Target, a co-chaperone DjlA N-terminal domain-containing protein from Alphaproteobacteria: MLDSLKKLFGPKSTNHEANKKHSVNELHLASSVILIEAARMDDNIDNHEYASIIDLIRSRFDLSEEEVISVVELAEQVAENAVEISKFTSLIRDQFDHEERIEMIEMLWHVVYADGKVHDHESNLLRRVSGLLYVSDRESGEARKRVVSNSQPSM

Starting design, an 86-residue minibinder: SALGELIRDFNEFLELAVKYSMPEEEFLRTFKEFMDVWYEIADMLDLPEYEEELKDARDYMDIQAVKALGKIRKQKAAAEKKEKNQ

Co-folded model of the target and the binder:
């Protein structure tokens, strides 16, 4: 996990190759970092909500205990510095193609759809992340529908 | 209580890890061991009256571990900067 984070955000990244796809774990890690960064910067999210988002990411992406605290700490380092925020967002947009960024949004809808519902602050957070990743409202809404359809209890 | 002992030992671990700049891989591995103990306690205390206390302890451990890891990473960055300047 730590090596995966270094690979994604290190200077030796070779994602300049336009057709290279990332593993699910890489998508999970990138999705987690940007969601936590966005949540940390959101004045409408308190410490209890922040802790709940961390727990959702851990459980829904099946992250180990060490993976989740390493991801959260990375996102907080980025959030402390406006220049690093811009660099991080650009790296995500540059390293992940448009299809991968839509997949990241779909994964994040899965995270926040933990109890069969999406709360208002979580929906607003996902809209912010979609904007950062250049995923349209239509694309995000379609991703949300796929998550809801696959998560609906069939009884 | 077992949960109180866990939190006391966890706080000591964090203090020492920061004080002695524990390597990140060792810190993360040790954190996982503390979480394994939390899961064992949660399994033993599988009753509704303990759910809030268990969750509060879990949230505390996660947040404090993030803070300690941040300090360790900053100490490592500062030490590397000093080596370059020497």

The site was a helical, largely acidic surface of the target, where hydrophobic Ile69 and Val72 lay among Glu65, Glu66 and Glu73, with Ala51, Asp55 and Arg58 nearby. The binder met it with two helices. From helix 2, Leu28, Phe31, Met35 and Tyr39 reached the target's Glu65, Glu66 and Ile69. From helix 3, Ala65, Val66 and Leu69 gathered around the target's Ile69, flanked by charged residues.

All structures and binding outcomes described here were computed from models of the complex, and none was measured. Each design was made from, and compared with, the best one so far, called the incumbent. Mutations always refer to the binder.

Lys32Asn was predicted to impair binding. Lys32, on helix 2, had only grazed the target's Glu66, and the shorter Asn formed a hydrogen bond to that residue's backbone. The new bond did not translate into a gain, and the contacts alone did not explain the loss.

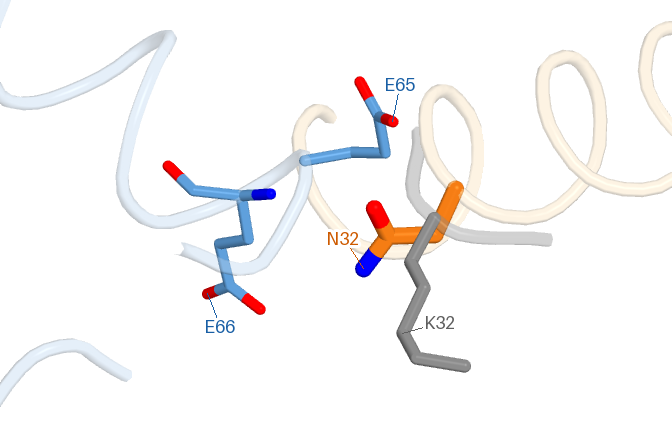
Lys32Asn beside target Glu65 and Glu66, with the old side chain in gray, the new one in orange and the target's residues in blue. Dashes in these pictures mark polar contacts in a single prediction; only those that persist from model to model count as bonds in the text.

Val66Lys lowered predicted affinity sharply. Val66, on helix 3, had rested against the target's Ile69, Val72 and Glu73, whereas the Lys variant could not be placed reliably on the target. Despite the surrounding acids, this spot is partly hydrophobic, and a long, charged side chain probably suited it poorly.

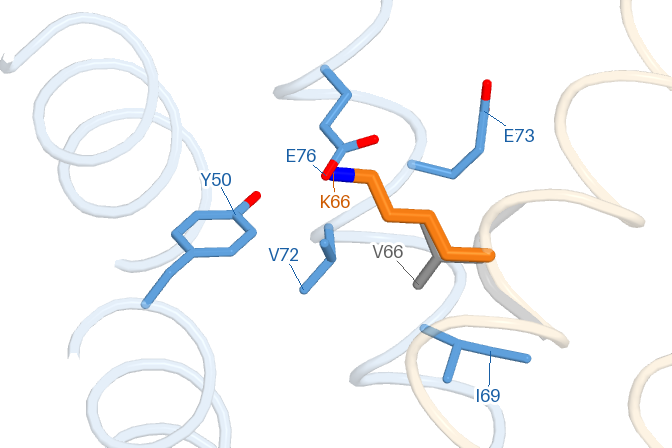
Val66Lys, laid onto the earlier design's pose, with target Tyr50, Ile69, Val72, Glu73 and Glu76.

With Asp59Ala, predicted binding was reduced. Asp59 on helix 3 had packed against the target's Ala51, which the smaller Ala scarcely reached. Removing an acid near an acidic target might seem helpful, but the lost packing may have mattered more.

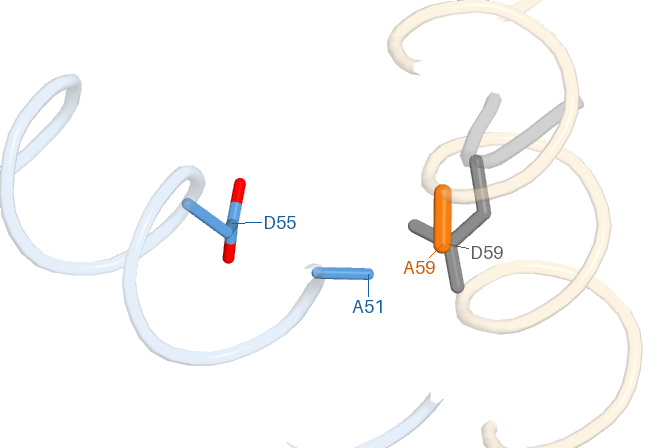
Asp59Ala with target Ala51 and Asp55.

Ile63Phe/Ala65Tyr was computed to be strongly unfavorable. On helix 3, Ile63 had brushed the target's Ile54, and Ala65 had sat against the target's Ile69. With aromatic rings at both positions, no dependable complex emerged. Crowding was a plausible cause, particularly where a methyl group had been enough to make contact, but the two mutations were not separated.

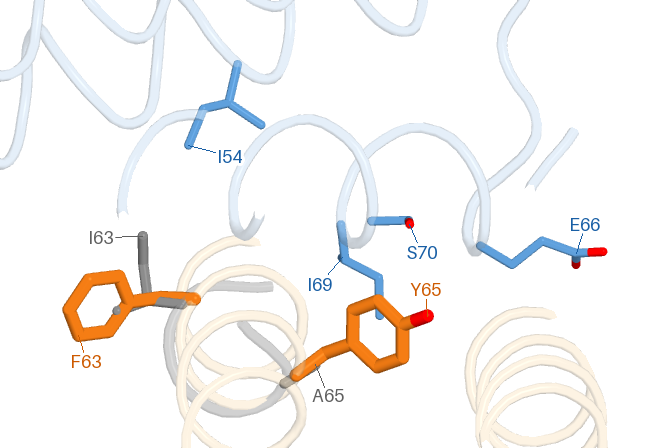
Ile63Phe/Ala65Tyr, laid onto the earlier design's pose, with target Ile54, Glu66, Ile69 and Ser70.

Phe31Tyr was inferior by the computed score. Both rings packed from helix 2 against the target's Glu65 and Ile69, and the binder's Val66 even gained a contact with target Glu76. The added hydroxyl found no hydrogen-bond partner on the target, so it may have paid the cost of leaving water for nothing in return.

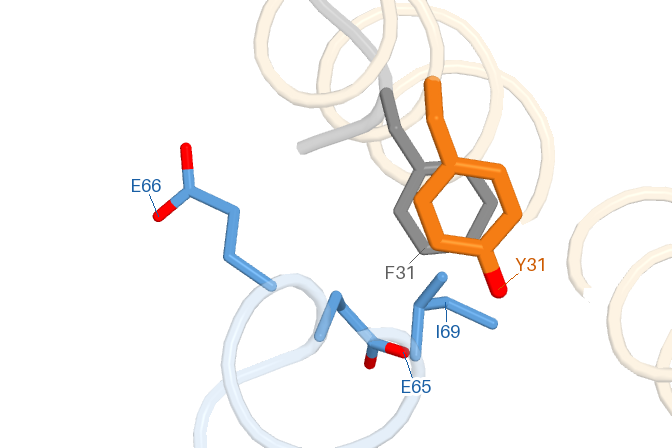
Phe31Tyr with target Glu65, Glu66 and Ile69.

Phe31Tyr/Leu69His was predicted to impair binding severely. Leu69 on helix 3 had lain across the target's Ile69 and Glu73, and the double mutant had no convincing bound arrangement. Since Phe31Tyr alone had cost less and kept its place on the target, the further damage pointed to His69, a flat, polar ring replacing an aliphatic contact.

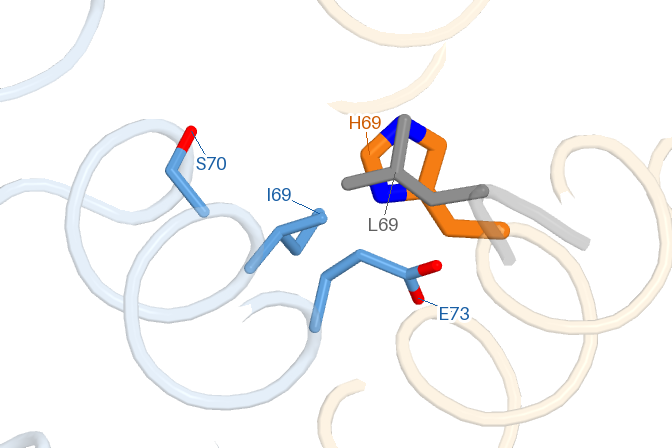
Leu69His with target Ile69, Ser70 and Glu73.

For Val66Ile/Lys74Arg, predicted affinity was higher. Ile66 kept the contacts of Val with the target's Ile69, Val72 and Glu73, while offering one more carbon. Further along helix 3, Lys74 had formed a salt bridge with target Glu80, but Arg74 had no lasting contact with the target. Fuller hydrophobic packing at position 66 was a reasonable interpretation, though neither mutation was tried alone. Both were carried forward in the new incumbent.

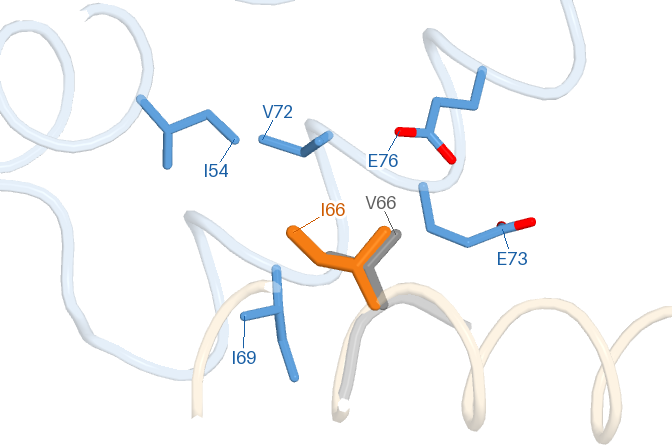
Val66Ile with target Ile54, Ile69, Val72, Glu73 and Glu76.

Lys32Gln greatly reduced predicted binding. Lys32 had made only a marginal contact with the target's Glu66, yet the Gln variant lacked a trustworthy binding mode. So faint a contact did not account for so large an effect.

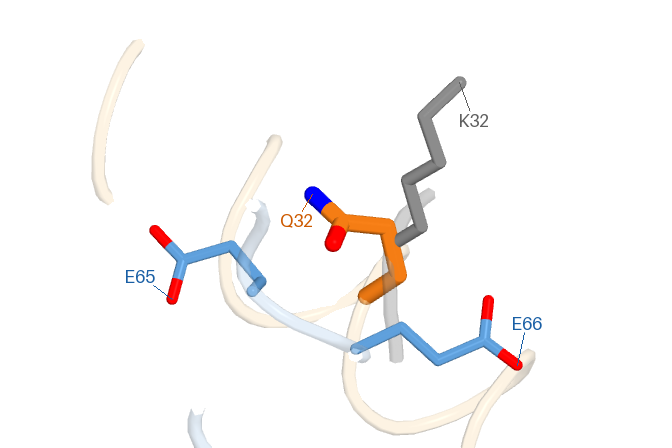
Lys32Gln with target Glu65 and Glu66.

Arg73His was computed to be highly unfavorable. From helix 3, Arg73 had hydrogen-bonded to both the side chain and the backbone of target Ser70, and had packed against and formed a salt bridge with target Glu73. The His variant did not settle into a clear position. His is shorter and mostly uncharged at neutral pH, so it probably could not reproduce this network.

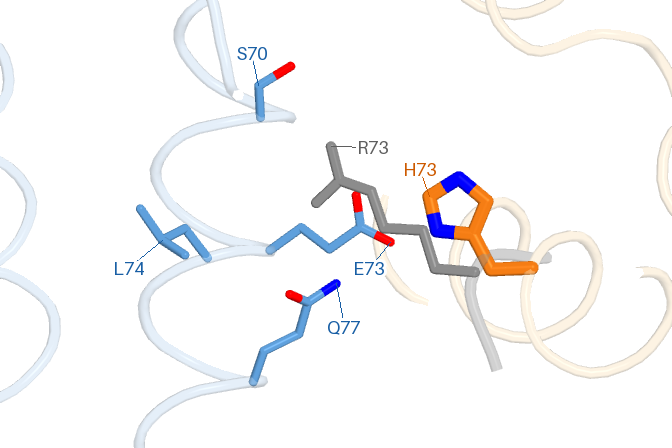
Arg73His with target Ser70, Glu73, Leu74 and Gln77.

Leu28Ile/Leu69Ile gave a much lower predicted affinity. In the incumbent, Leu28 on helix 2 touched the target's Glu66 and Ile69, and Leu69 leaned on the target's Glu73. The variant yielded no reliable complex. Ile is as large and hydrophobic as Leu but branches closer to the backbone, which suggested that shape mattered at one or both positions.

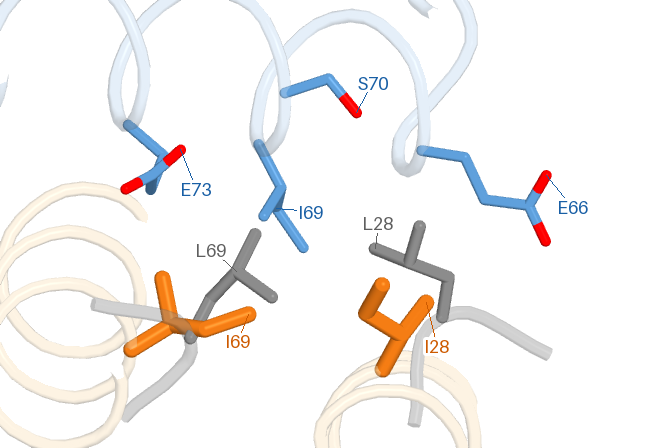
Leu28Ile/Leu69Ile with target Glu66, Ile69, Ser70 and Glu73.

Leu69Tyr was far inferior by the computed score. The packing of Leu69 against the target's Glu73 gave way to a model in which the binder's placement was uncertain. Tyr can hydrogen-bond to a glutamate, but its long, rigid ring probably did not fit the space that Leu had occupied.

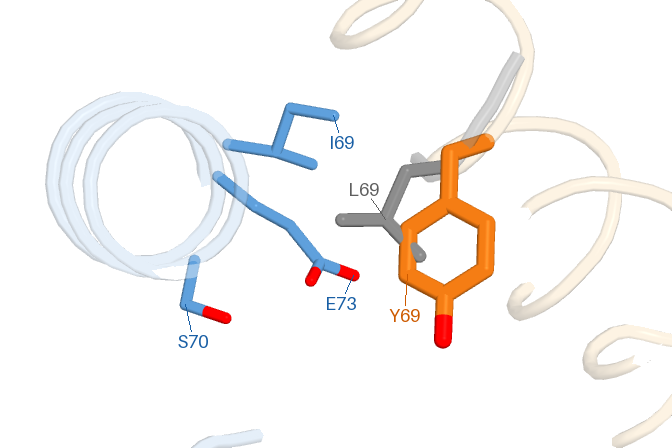
Leu69Tyr with target Ile69, Ser70 and Glu73.

Phe31Trp was predicted to improve binding. Trp retained the packing against the target's Glu65 and Ile69 and added a hydrogen bond to the backbone of that Glu65, while the binder's Lys32 came to rest against target Glu66. Unlike the hydroxyl of Tyr, the indole NH evidently found an acceptor, so the ring could offer both a broad nonpolar face and a satisfied polar group. This design became the incumbent.

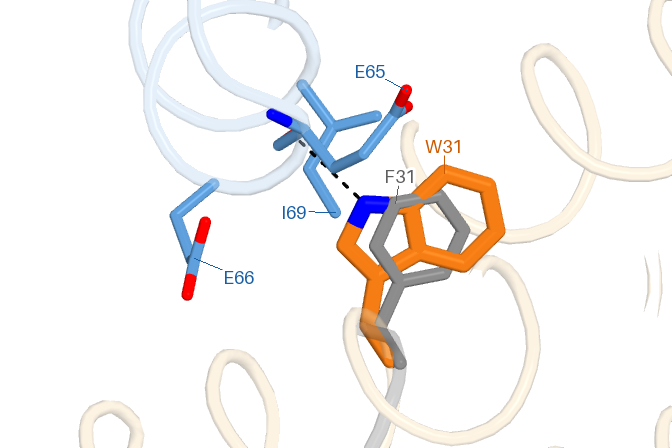
Phe31Trp with target Glu65, Glu66 and Ile69.

With Leu69Arg, predicted binding fell steeply. Leu69 had covered the target's Ile69 and Glu73, and no credible pose was found for Arg. A salt bridge to that glutamate might have seemed within reach, but the binder's Arg73 already supplied one, and position 69 appeared to need a compact nonpolar group.

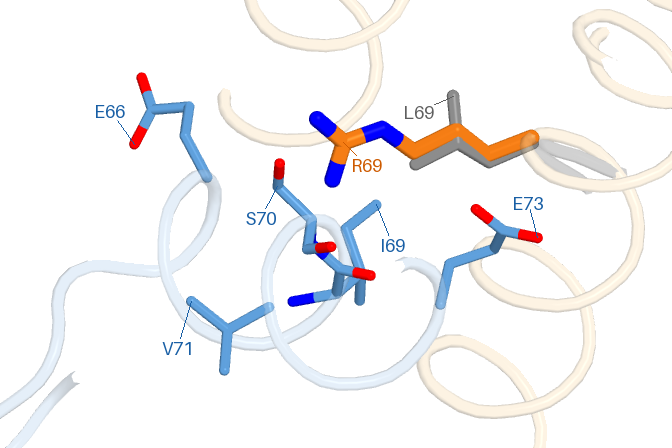
Leu69Arg, laid onto the earlier design's pose, with target Glu66, Ile69, Ser70, Val71 and Glu73.

Leu28Val/Arg73Leu was computed to be very unfavorable. Leu28 had packed against the target's Glu66 and Ile69, and Arg73 had bonded to the target's Ser70 and Glu73. The variant's position on the target was poorly defined. Val has less reach than Leu, and a Leu side chain can form neither hydrogen bonds nor salt bridges. The result agreed with Arg73His, although the share of each mutation remained unknown.

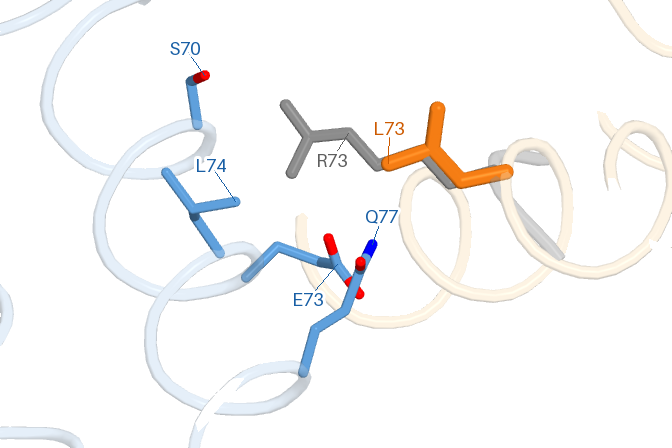
Arg73Leu, laid onto the earlier design's pose, with target Ser70, Glu73, Leu74 and Gln77.

Asp62Arg raised predicted affinity. Asp62 on helix 3 had formed a salt bridge with the target's Arg58, but sat close to the like charges of target Asp55 and Glu65. Arg62 reversed the pattern, bridging to both acids at the price of lying near the target's Arg58.

The neighbors adjusted too. The binder's own Arg58 moved out of contact with the target's Arg58 and took up packing and a salt bridge with target Asp55, which the binder's Lys55 relinquished. The binder's Tyr39 also gained packing against target Glu65. A better overall match of charges was the likely benefit, and the mutation was kept in the new incumbent.

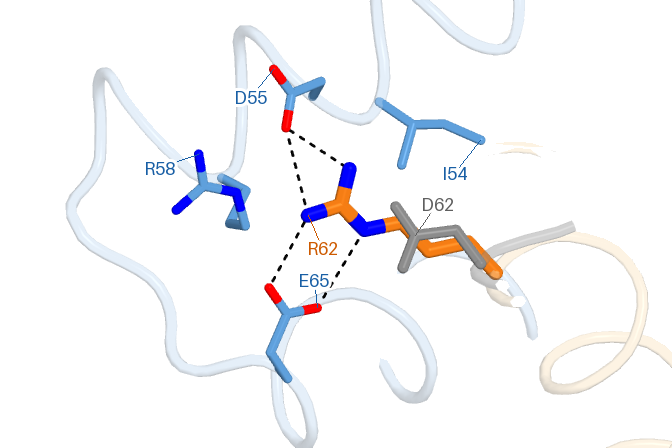
Asp62Arg with target Ile54, Asp55, Arg58 and Glu65.

Ile66Tyr lowered predicted affinity. Tyr kept the contacts with the target's Val72 and Glu73, reached its Tyr50 and Glu76, and hydrogen-bonded to the latter, but lost touch with target Ile69. Elsewhere, the binder's Trp31, Arg62 and Ile63 picked up target Glu66, Ile54 and Asn47, respectively, while its Ala65 left target Ile69 and its Arg58 stopped packing against target Asp55. The larger ring seemed to shift the binder, trading close packing around the target's Ile69 for less useful peripheral contacts.

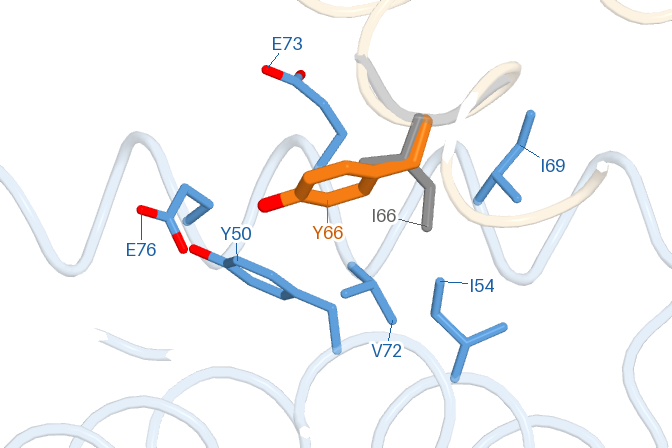
Ile66Tyr, with the old binder laid onto the new pose, beside target Tyr50, Ile54, Ile69, Val72, Glu73 and Glu76.

Arg62Thr/Leu69Phe was predicted to impair binding greatly. Arg62 had bridged the target's Asp55 and Glu65, and Leu69 had nestled against the target's Ile69, Ser70 and Glu73. The modelling gave no firm placement for the variant. Thr could not make those salt bridges, and Phe put a ring where Tyr had already fared poorly, so either mutation or both could have been responsible.

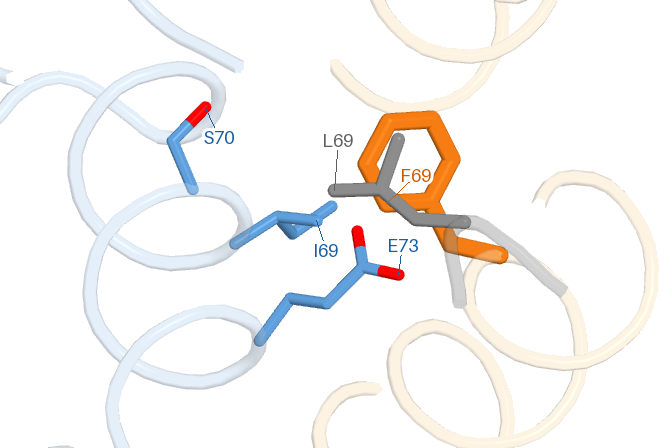
Leu69Phe with target Ile69, Ser70 and Glu73.

With Lys32Glu, predicted binding was essentially unchanged, and the incumbent was retained. Glu packed against the target's Glu66 as Lys had, although it now brought a like charge close. This tolerance argued against a simple need for positive charge at position 32. It left the losses with Asn and Gln, both tried in earlier incumbents, unexplained.

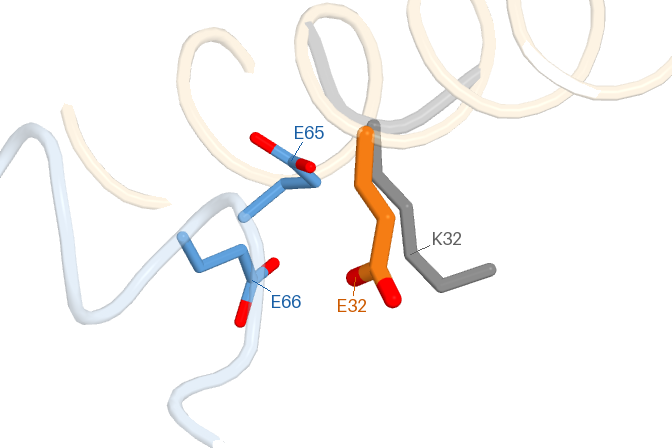
Lys32Glu with target Glu65 and Glu66.

The best design overall carried Phe31Trp/Asp62Arg/Val66Ile/Lys74Arg. Its predicted binding was much improved over the starting design, and its interface was modelled with confidence.

Final design: SALGELIRDFNEFLELAVKYSMPEEEFLRTWKEFMDVWYEIADMLDLPEYEEELKDARDYMRIQAIKALGKIRRQKAAAEKKEKNQ

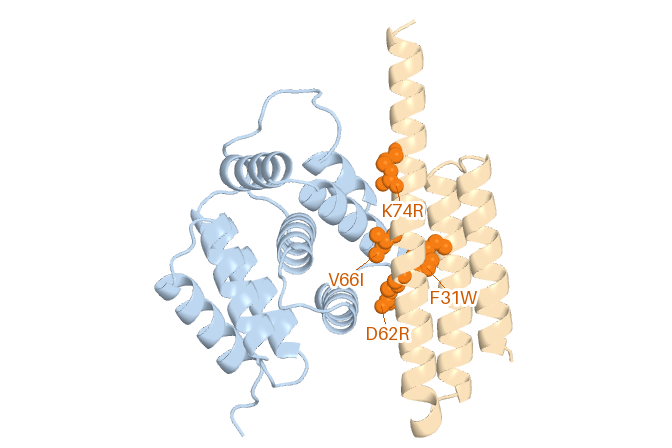
The whole final complex, with the target in pale blue, the binder in pale orange and the side chains that differ from the start as orange spheres.

The predictions favored a close-fitting hydrophobic cluster around the target's Ile69, formed by the binder's Leu28, Trp31, Ala65, Ile66 and Leu69. Position 31 did best with Trp, which combined packing with a hydrogen bond to the backbone of target Glu65. Position 66 suited a branched aliphatic side chain, with Ile adopted alongside Arg74. Position 69 favored Leu, as every design that replaced it was computed to be far worse. Leu28 and Ala65 were changed only in pairs with other positions, so the case for keeping them was less direct.

Around this cluster, the models favored long, basic side chains that could reach the target's acids: binder Arg62 between target Asp55 and Glu65, supported by binder Arg58, and binder Arg73 against target Ser70 and Glu73. The binder's Met35 and Tyr39 stayed in contact with target Glu65 but were not varied. Asp was preferred to Ala at binder position 59, and position 32 accepted Lys or Glu.

The predictions argued against positive charge inside the cluster at binder positions 66 and 69, Tyr at 31, 66 or 69, amides at 32, and giving up Arg73. An additional hydrogen bond was not enough by itself, and the one that accompanied a predicted gain at position 31 left the packing on the target's Ile69 intact.